The starting design was a 72-residue minibinder that laid its first and third helices against a mostly helical face of its target, a P27 family phage terminase small subunit from Microbacteriaceae. Every structure and binding outcome here was predicted by computer, and none was measured in an experiment.

The target sequence, possibly one domain of the protein: MAQKRKAPPGLSAAAQKVWRETLQVYDLDEHEYPTLEAACRELTLVARIEDVLKDSKLIVRGSMGQEVANPLLAEVRQHRAAYIAFMKALRLPEGEQAEESPRTEAARKAAQARWNRGA

The starting binder: DEEEEDLRAYAKFARALVRNFRKFKNEDEAREFLKRLAEENGNPDPYSSEEERLEALVKSLFAGRGRRRRRR

On binder helix 1, Leu7 and Tyr10 covered target Ala38, Arg41 and Leu45, while Ala14 and Val18 met target Phe86. On helix 3, Glu50 and Arg53 formed salt bridges with target Arg41 and Glu37 respectively, Leu57 lay against target Thr35, Ala38 and Phe86, and Ser60 hydrogen-bonded to target His31 and Thr35. An arginine-rich tail reached the target loops around Tyr26 and Arg91. Each round tested swaps in the binder against the incumbent, the best design up to that point.

Introduced into this binder in round 1, p.Ala16Pro was a predicted improvement for binding. Neither alanine nor proline at this helix 1 position kept a contact with the target, although binder Asp1 gained a salt bridge to target Arg48. Proline lacks a backbone amide hydrogen and tends to bend a helix, so the effect may have been indirect, but the contacts did not establish why it helped. The swap was carried forward.

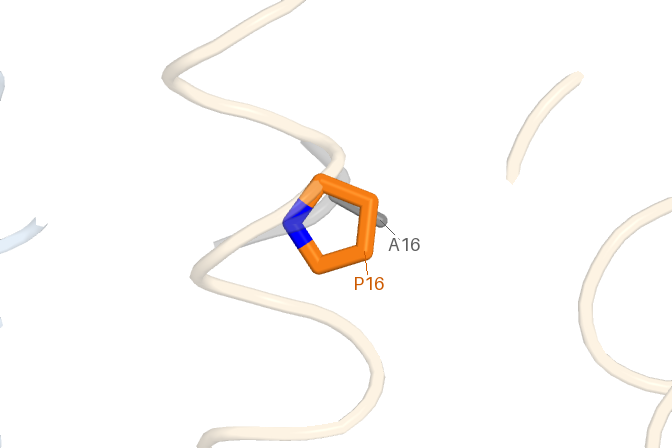
The p.Ala16Pro site, with the old side chain gray and the new one orange; target residues, blue in close-ups, are too distant to appear here. The close-ups each come from a single predicted structure, whose polar contacts are dashed; the text follows the consensus of the predictions, so the two can differ.

In round 2, grafting p.Val18Leu and p.Arg69Glu onto the incumbent left its modelled grip about the same. Leucine covered target Ala85 and Phe86 just as valine had. In the tail, Glu69 gave up all of arginine's contacts, including a salt bridge to target Glu32 and hydrogen bonds to the target backbone at Asp27 and Leu90. This hinted that those contacts were worth little, though a bridge gained between binder Glu50 and target Arg41 may have compensated. Neither swap was kept.

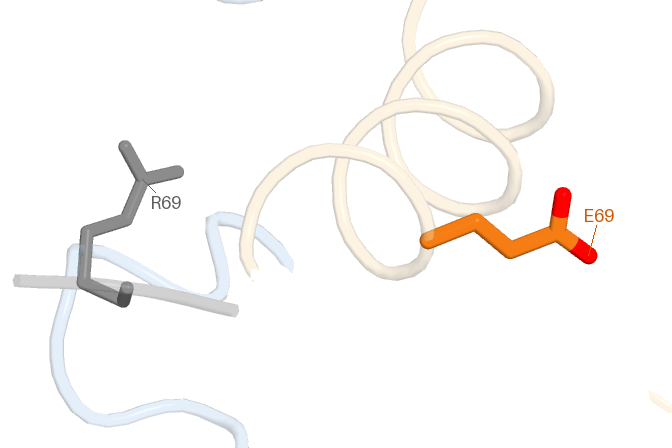
The p.Arg69Glu site, with the old binder laid onto the new pose and no target residue near enough to draw.

Round 3 evaluated p.Glu4Lys with p.Arg70Tyr, and the result was predicted to bind far more loosely than the incumbent. Tail position 70 only brushed target Tyr26 with either residue. On helix 1, lysine lost glutamate's slight contact with target Leu45 and Arg48. Salt bridges also vanished from binder Asp1 and Glu3 to target Arg48, and from binder Arg8 to target Glu75. A positive charge near the target's arginine was a plausible cause, and the pair was dropped.

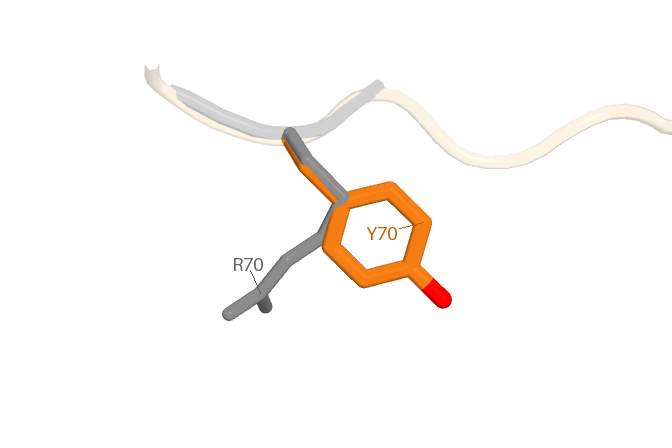
The p.Arg70Tyr site, with no target residue within drawing range.

The outcome for p.Arg8Ile with p.Arg69His, in round 4, was weaker predicted binding. On helix 1, isoleucine could not replace the salt bridge to target Glu75 and merely grazed target Leu45. His69 retained contact with target Glu32 and Leu90 but lost the rest of arginine's reach. New polar contacts from binder Glu4 and Arg15 did not rescue the pair. Since position 69 had already tolerated glutamate, the loss of Arg8 was the likelier cost.

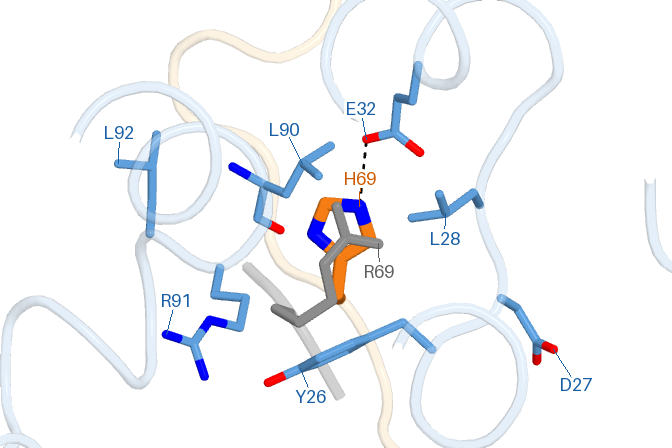
The p.Arg69His swap among target residues including Tyr26, Glu32, Leu90 and Arg91.

Introduced alone in round 5, p.Arg22Leu was a large setback for predicted binding. Arg22, on helix 1, had held no lasting contact with the target, yet the variant could not be placed reliably. Interface contacts did not explain this result, and arginine stayed.

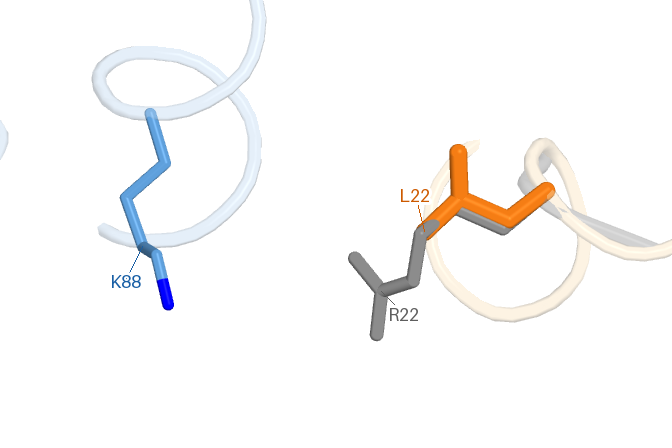
The p.Arg22Leu swap near target Lys88.

Grafting on p.Glu4Ile and p.Leu57Met in round 6 greatly loosened the computed grip. Glu4 had been peripheral, whereas Leu57 had sat against target Ala38 and Phe86 in the middle of the interface. Methionine is longer and more flexible than leucine and may have fitted that patch poorly. With two swaps and no trustworthy pose, the cause remained open.

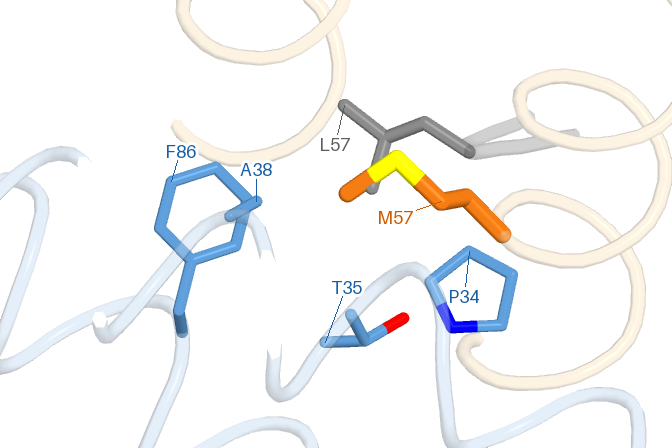
The p.Leu57Met swap beside target Pro34, Thr35, Ala38 and Phe86.

Under evaluation in round 7 were p.Leu7Ser and p.Arg70Glu, which gave a far looser binder in the prediction. Leu7 had rested on target Arg41, Thr44 and Leu45, but the small, polar serine scarcely reached the first of these. Position 70 still only skimmed target Tyr26. The binder shifted, gaining contacts with target Glu42 and Ala89 but losing its bridges to target Arg48 and Glu75. The missing leucine had probably anchored that end of helix 1.

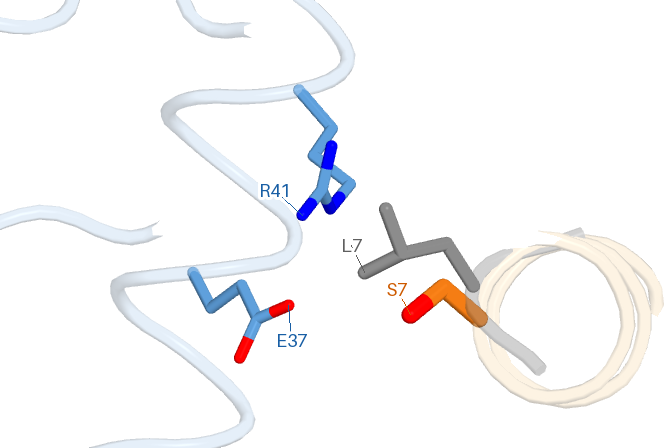
The p.Leu7Ser swap near target Glu37 and Arg41, with the old binder laid onto the new pose.

For p.Leu57Met with p.Ala63Ile, round 8 returned much weaker expected binding. Both sites lay on helix 3, where Ala63 had touched target His31, and no dependable pose emerged. A second large loss involving Met57 strengthened the suspicion against it, although the bulkier isoleucine could also have crowded the target's histidine.

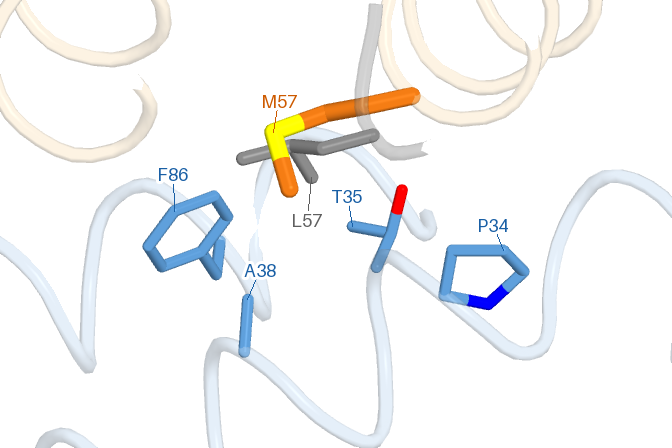
The p.Leu57Met site with target Pro34, Thr35, Ala38 and Phe86.

Introduced together in round 9, p.Asp1Ser and p.Arg53Tyr were a severe setback for modelled binding. Each removed a charge used in a salt bridge: terminal Asp1 had paired with target Arg48, and Arg53 with target Glu37. Arg53 had also lain against target Arg41 despite their like charges. The variant's placement was too uncertain to show which loss mattered more.

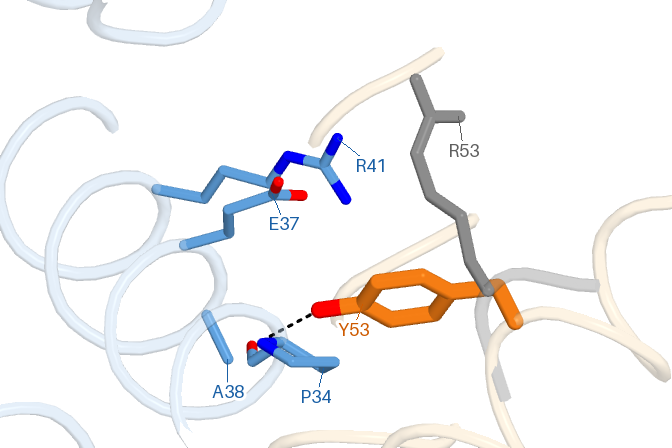
The p.Arg53Tyr swap beside target Pro34, Glu37, Ala38 and Arg41.

In round 10, adding p.Leu7Ala and p.Tyr10Asp to the incumbent sharply loosened its predicted grip. The original residues, about a helical turn apart, had both leaned on target Arg41, whose long side chain offers a packing surface as well as a charge. No convincing pose remained, perhaps because two short side chains could not cover that surface, even with one oppositely charged.

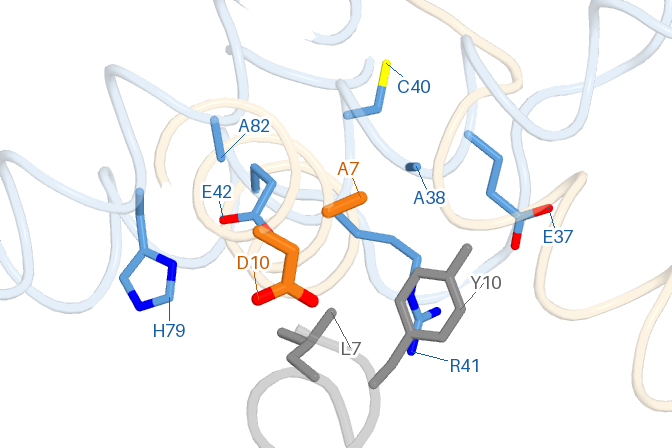
The p.Leu7Ala and p.Tyr10Asp variant laid onto the earlier pose, near target residues including Glu37, Ala38, Arg41 and Glu42.

Round 11 examined p.Arg53Leu with p.Arg67His, and the product was computed to bind more loosely than the incumbent. Leu53 hardly reached target Glu37 and Arg41, and the salt bridge there was gone. In the tail, His67 kept a backbone hydrogen bond to target Arg91 but lost the bridge to target Asp29. Binder Asp1 also let go of target Arg48. The lost charge pairs offered a reasonable explanation, though their shares could not be separated.

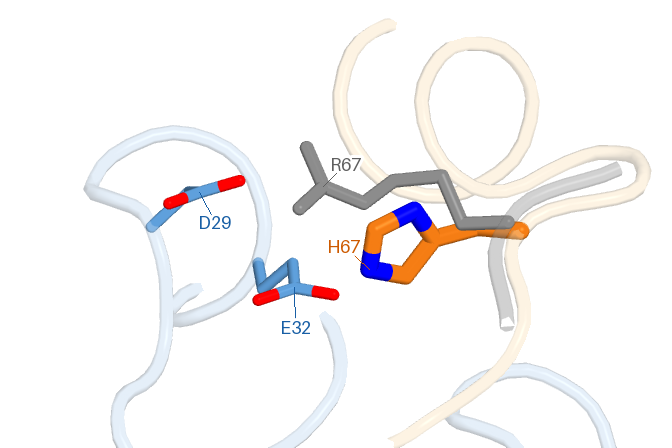
The p.Arg67His swap near target Asp29 and Glu32.

The verdict on p.Leu7Gln with p.Arg71Gln, in round 12, was far weaker predicted binding. Arg71 had lain on target Val25 and Tyr26 at the edge of the site, and the variant found no credible pose. Every pair that removed Leu7 had now fared badly, suggesting that the patch around target Leu45 preferred a sizeable nonpolar partner. The incumbent still carried only the swap from round 1.

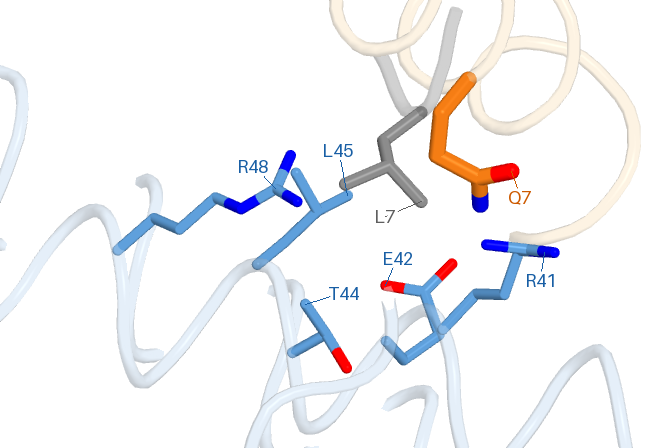
The p.Leu7Gln swap among target Arg41, Glu42, Thr44, Leu45 and Arg48.

Introduced in round 13, p.Arg15Gln and p.Gly64Ile were an improvement for predicted binding. On helix 1, glutamine traded arginine's hydrogen bond to target Gln78 for bonds to target Glu42 and His79, while staying against target Ala82. Its amide can both donate and accept hydrogen bonds, which suits such a polar site. On helix 3, glycine had only grazed target Arg91, whereas isoleucine settled against target Glu32, Thr35 and Leu90. Either swap or both could have produced the gain, which came despite the loss of binder Asp1's bridge to target Arg48. Both entered the incumbent.

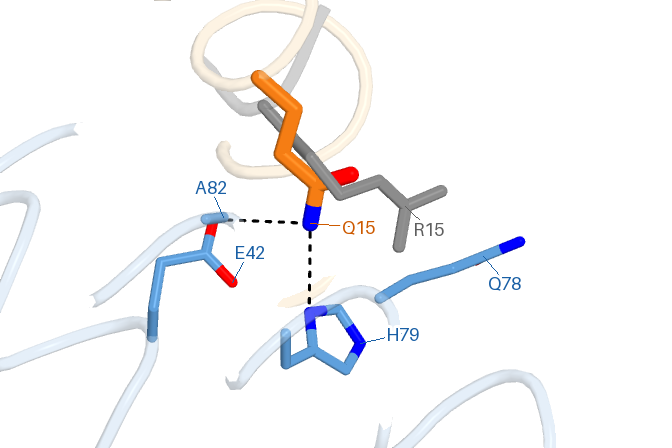
The p.Arg15Gln swap with target Glu42, Gln78, His79 and Ala82.

Grafting p.Leu7Asp onto this incumbent in round 14 loosened its modelled grip. Aspartate formed salt bridges with target Arg41 and Arg48 and still touched target Leu45. However, binder Tyr10 and Arg53 no longer packed against target Arg41, and binder Ala14 left target Phe86. This swap isolated position 7, and it suggested that complementary charge could not repay the packing that leucine supported. Leucine stayed.

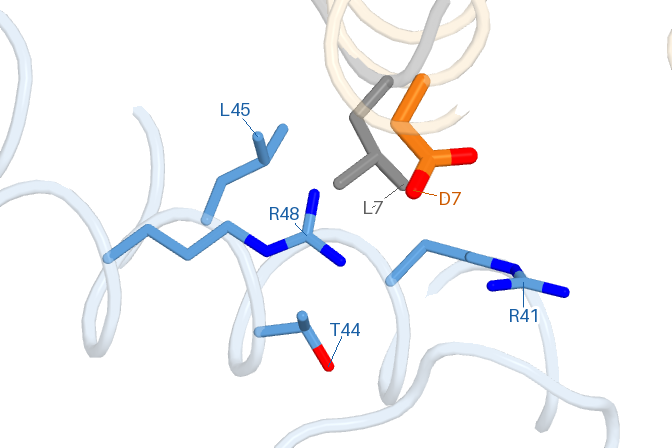
The p.Leu7Asp swap beside target Arg41, Thr44, Leu45 and Arg48.

The pair evaluated in round 15, p.Ala11Ile and p.Arg71His, was predicted to make a far looser binder. Isoleucine, on helix 1, pressed against target Glu42, Leu45 and His79, which alanine had only just reached. Meanwhile binder Glu4 came away from target Arg48, and binder Ala14 from target Phe86. Position 71 lost only a faint touch on target Tyr26, so the likelier reading was that extra bulk at position 11 disturbed the seating of the helix. The pair was discarded.

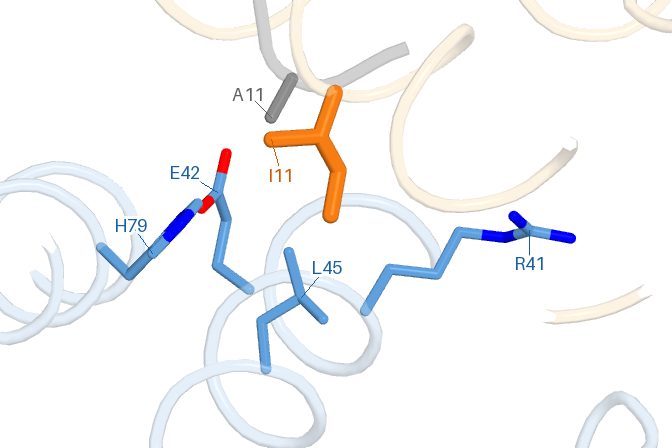
The p.Ala11Ile swap among target Arg41, Glu42, Leu45 and His79.

For p.Val18Asp, the outcome of round 16 was much weaker computed binding. Valine had covered nonpolar target Ala85 and Phe86, and the variant could not be positioned with any certainty. Leucine had been tolerated here in round 2, so the trouble was probably the cost of burying a charge against a hydrophobic surface.

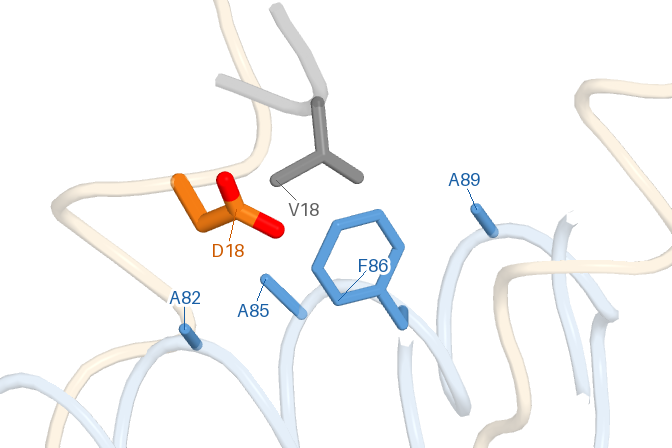
The p.Val18Asp variant laid onto the earlier pose, with target Ala82, Ala85, Phe86 and Ala89.

Introduced in round 17, p.Arg69Gly was a roughly neutral change for predicted binding. Glycine surrendered the salt bridge to target Glu32 and the hydrogen bond to the backbone of target Leu90, while binder Ile64 gained a backbone hydrogen bond to target Arg91. As in round 2, this well-connected side chain seemed dispensable, perhaps because a flexible tail can rearrange. The incumbent was retained.

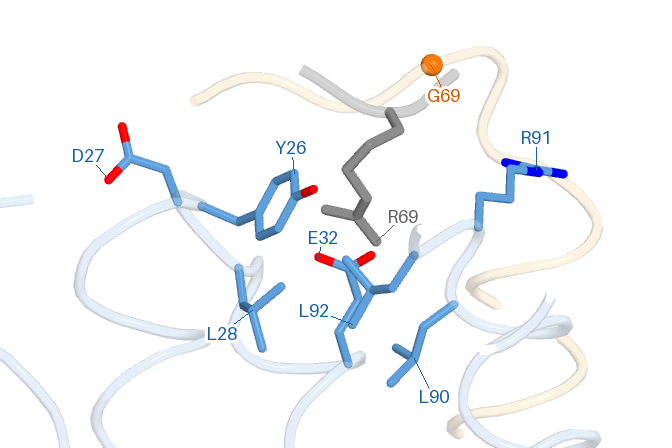
The p.Arg69Gly site among target residues including Tyr26, Glu32, Leu90 and Arg91.

In round 18, grafting on p.Glu4Leu and p.Arg71Gln improved the predicted grip. Glu4 had rested against target Arg48, while leucine only brushed that residue and target Leu45. Position 71 exchanged a faint contact with target Tyr26 for one with target Asp27, and binder Arg8 came off target Leu45. These contacts did not explain the gain, but both swaps were kept. The tolerance of Gln71 here also pointed to Gln7 as the likelier problem in round 12.

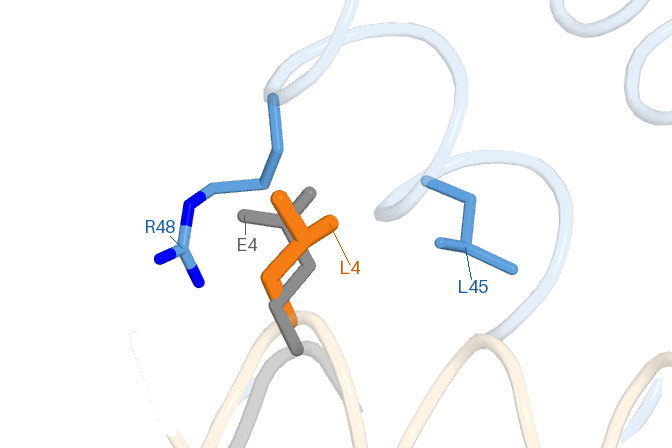
The p.Glu4Leu swap near target Leu45 and Arg48.

The design from round 18 was the best overall, carrying p.Glu4Leu, p.Arg15Gln, p.Ala16Pro, p.Gly64Ile and p.Arg71Gln. It was predicted to bind far better than the start, with a confidently modelled interface.

Its sequence: DEELEDLRAYAKFAQPLVRNFRKFKNEDEAREFLKRLAEENGNPDPYSSEEERLEALVKSLFAIRGRRRRQR

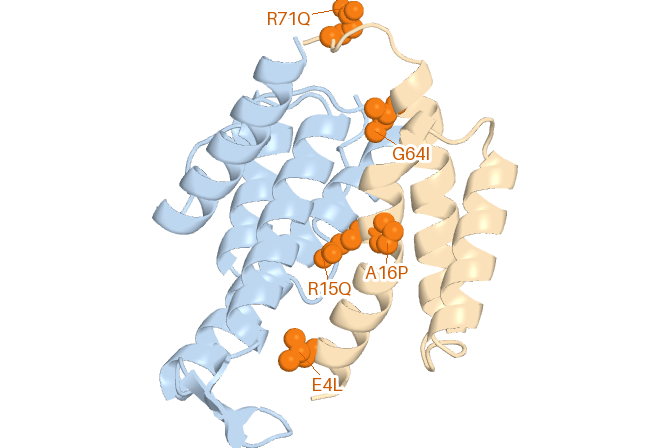
The whole final complex, with the target pale blue, the binder pale orange and the side chains that differ from the start as orange spheres.

Taken together, the predictions favored two helices with well-fitted nonpolar side chains: binder Leu7 and Tyr10 around target Arg41, binder Ala14, Val18 and Leu57 around target Phe86, and binder Ile64 against target Thr35 and Leu90. The evidence was most direct at binder positions 7 and 18, where single swaps to aspartate were harmful. Ile64 arrived together with Gln15, whose amide engaged target Glu42 and His79, so neither could take the credit alone. Around this core, the favored design paired binder Arg8, Glu50, Arg53 and Arg67 with target Glu75, Arg41, Glu37 and Asp29 respectively, and kept the hydrogen bonds of binder Ser60. It also held Pro16 and Arg22, which mattered for reasons the contacts did not reveal, whereas tail position 69 was forgiving.

In the binder, the predictions argued against making position 7 small or polar and against putting an acid at position 18. Less firmly, because the swaps came in pairs, they disfavored bulk at position 11, methionine at 57, lysine at 4, and removal of the arginines at 8 and 53. Added contacts were not favored when they came at the expense of the existing packing on target Arg41 and Phe86.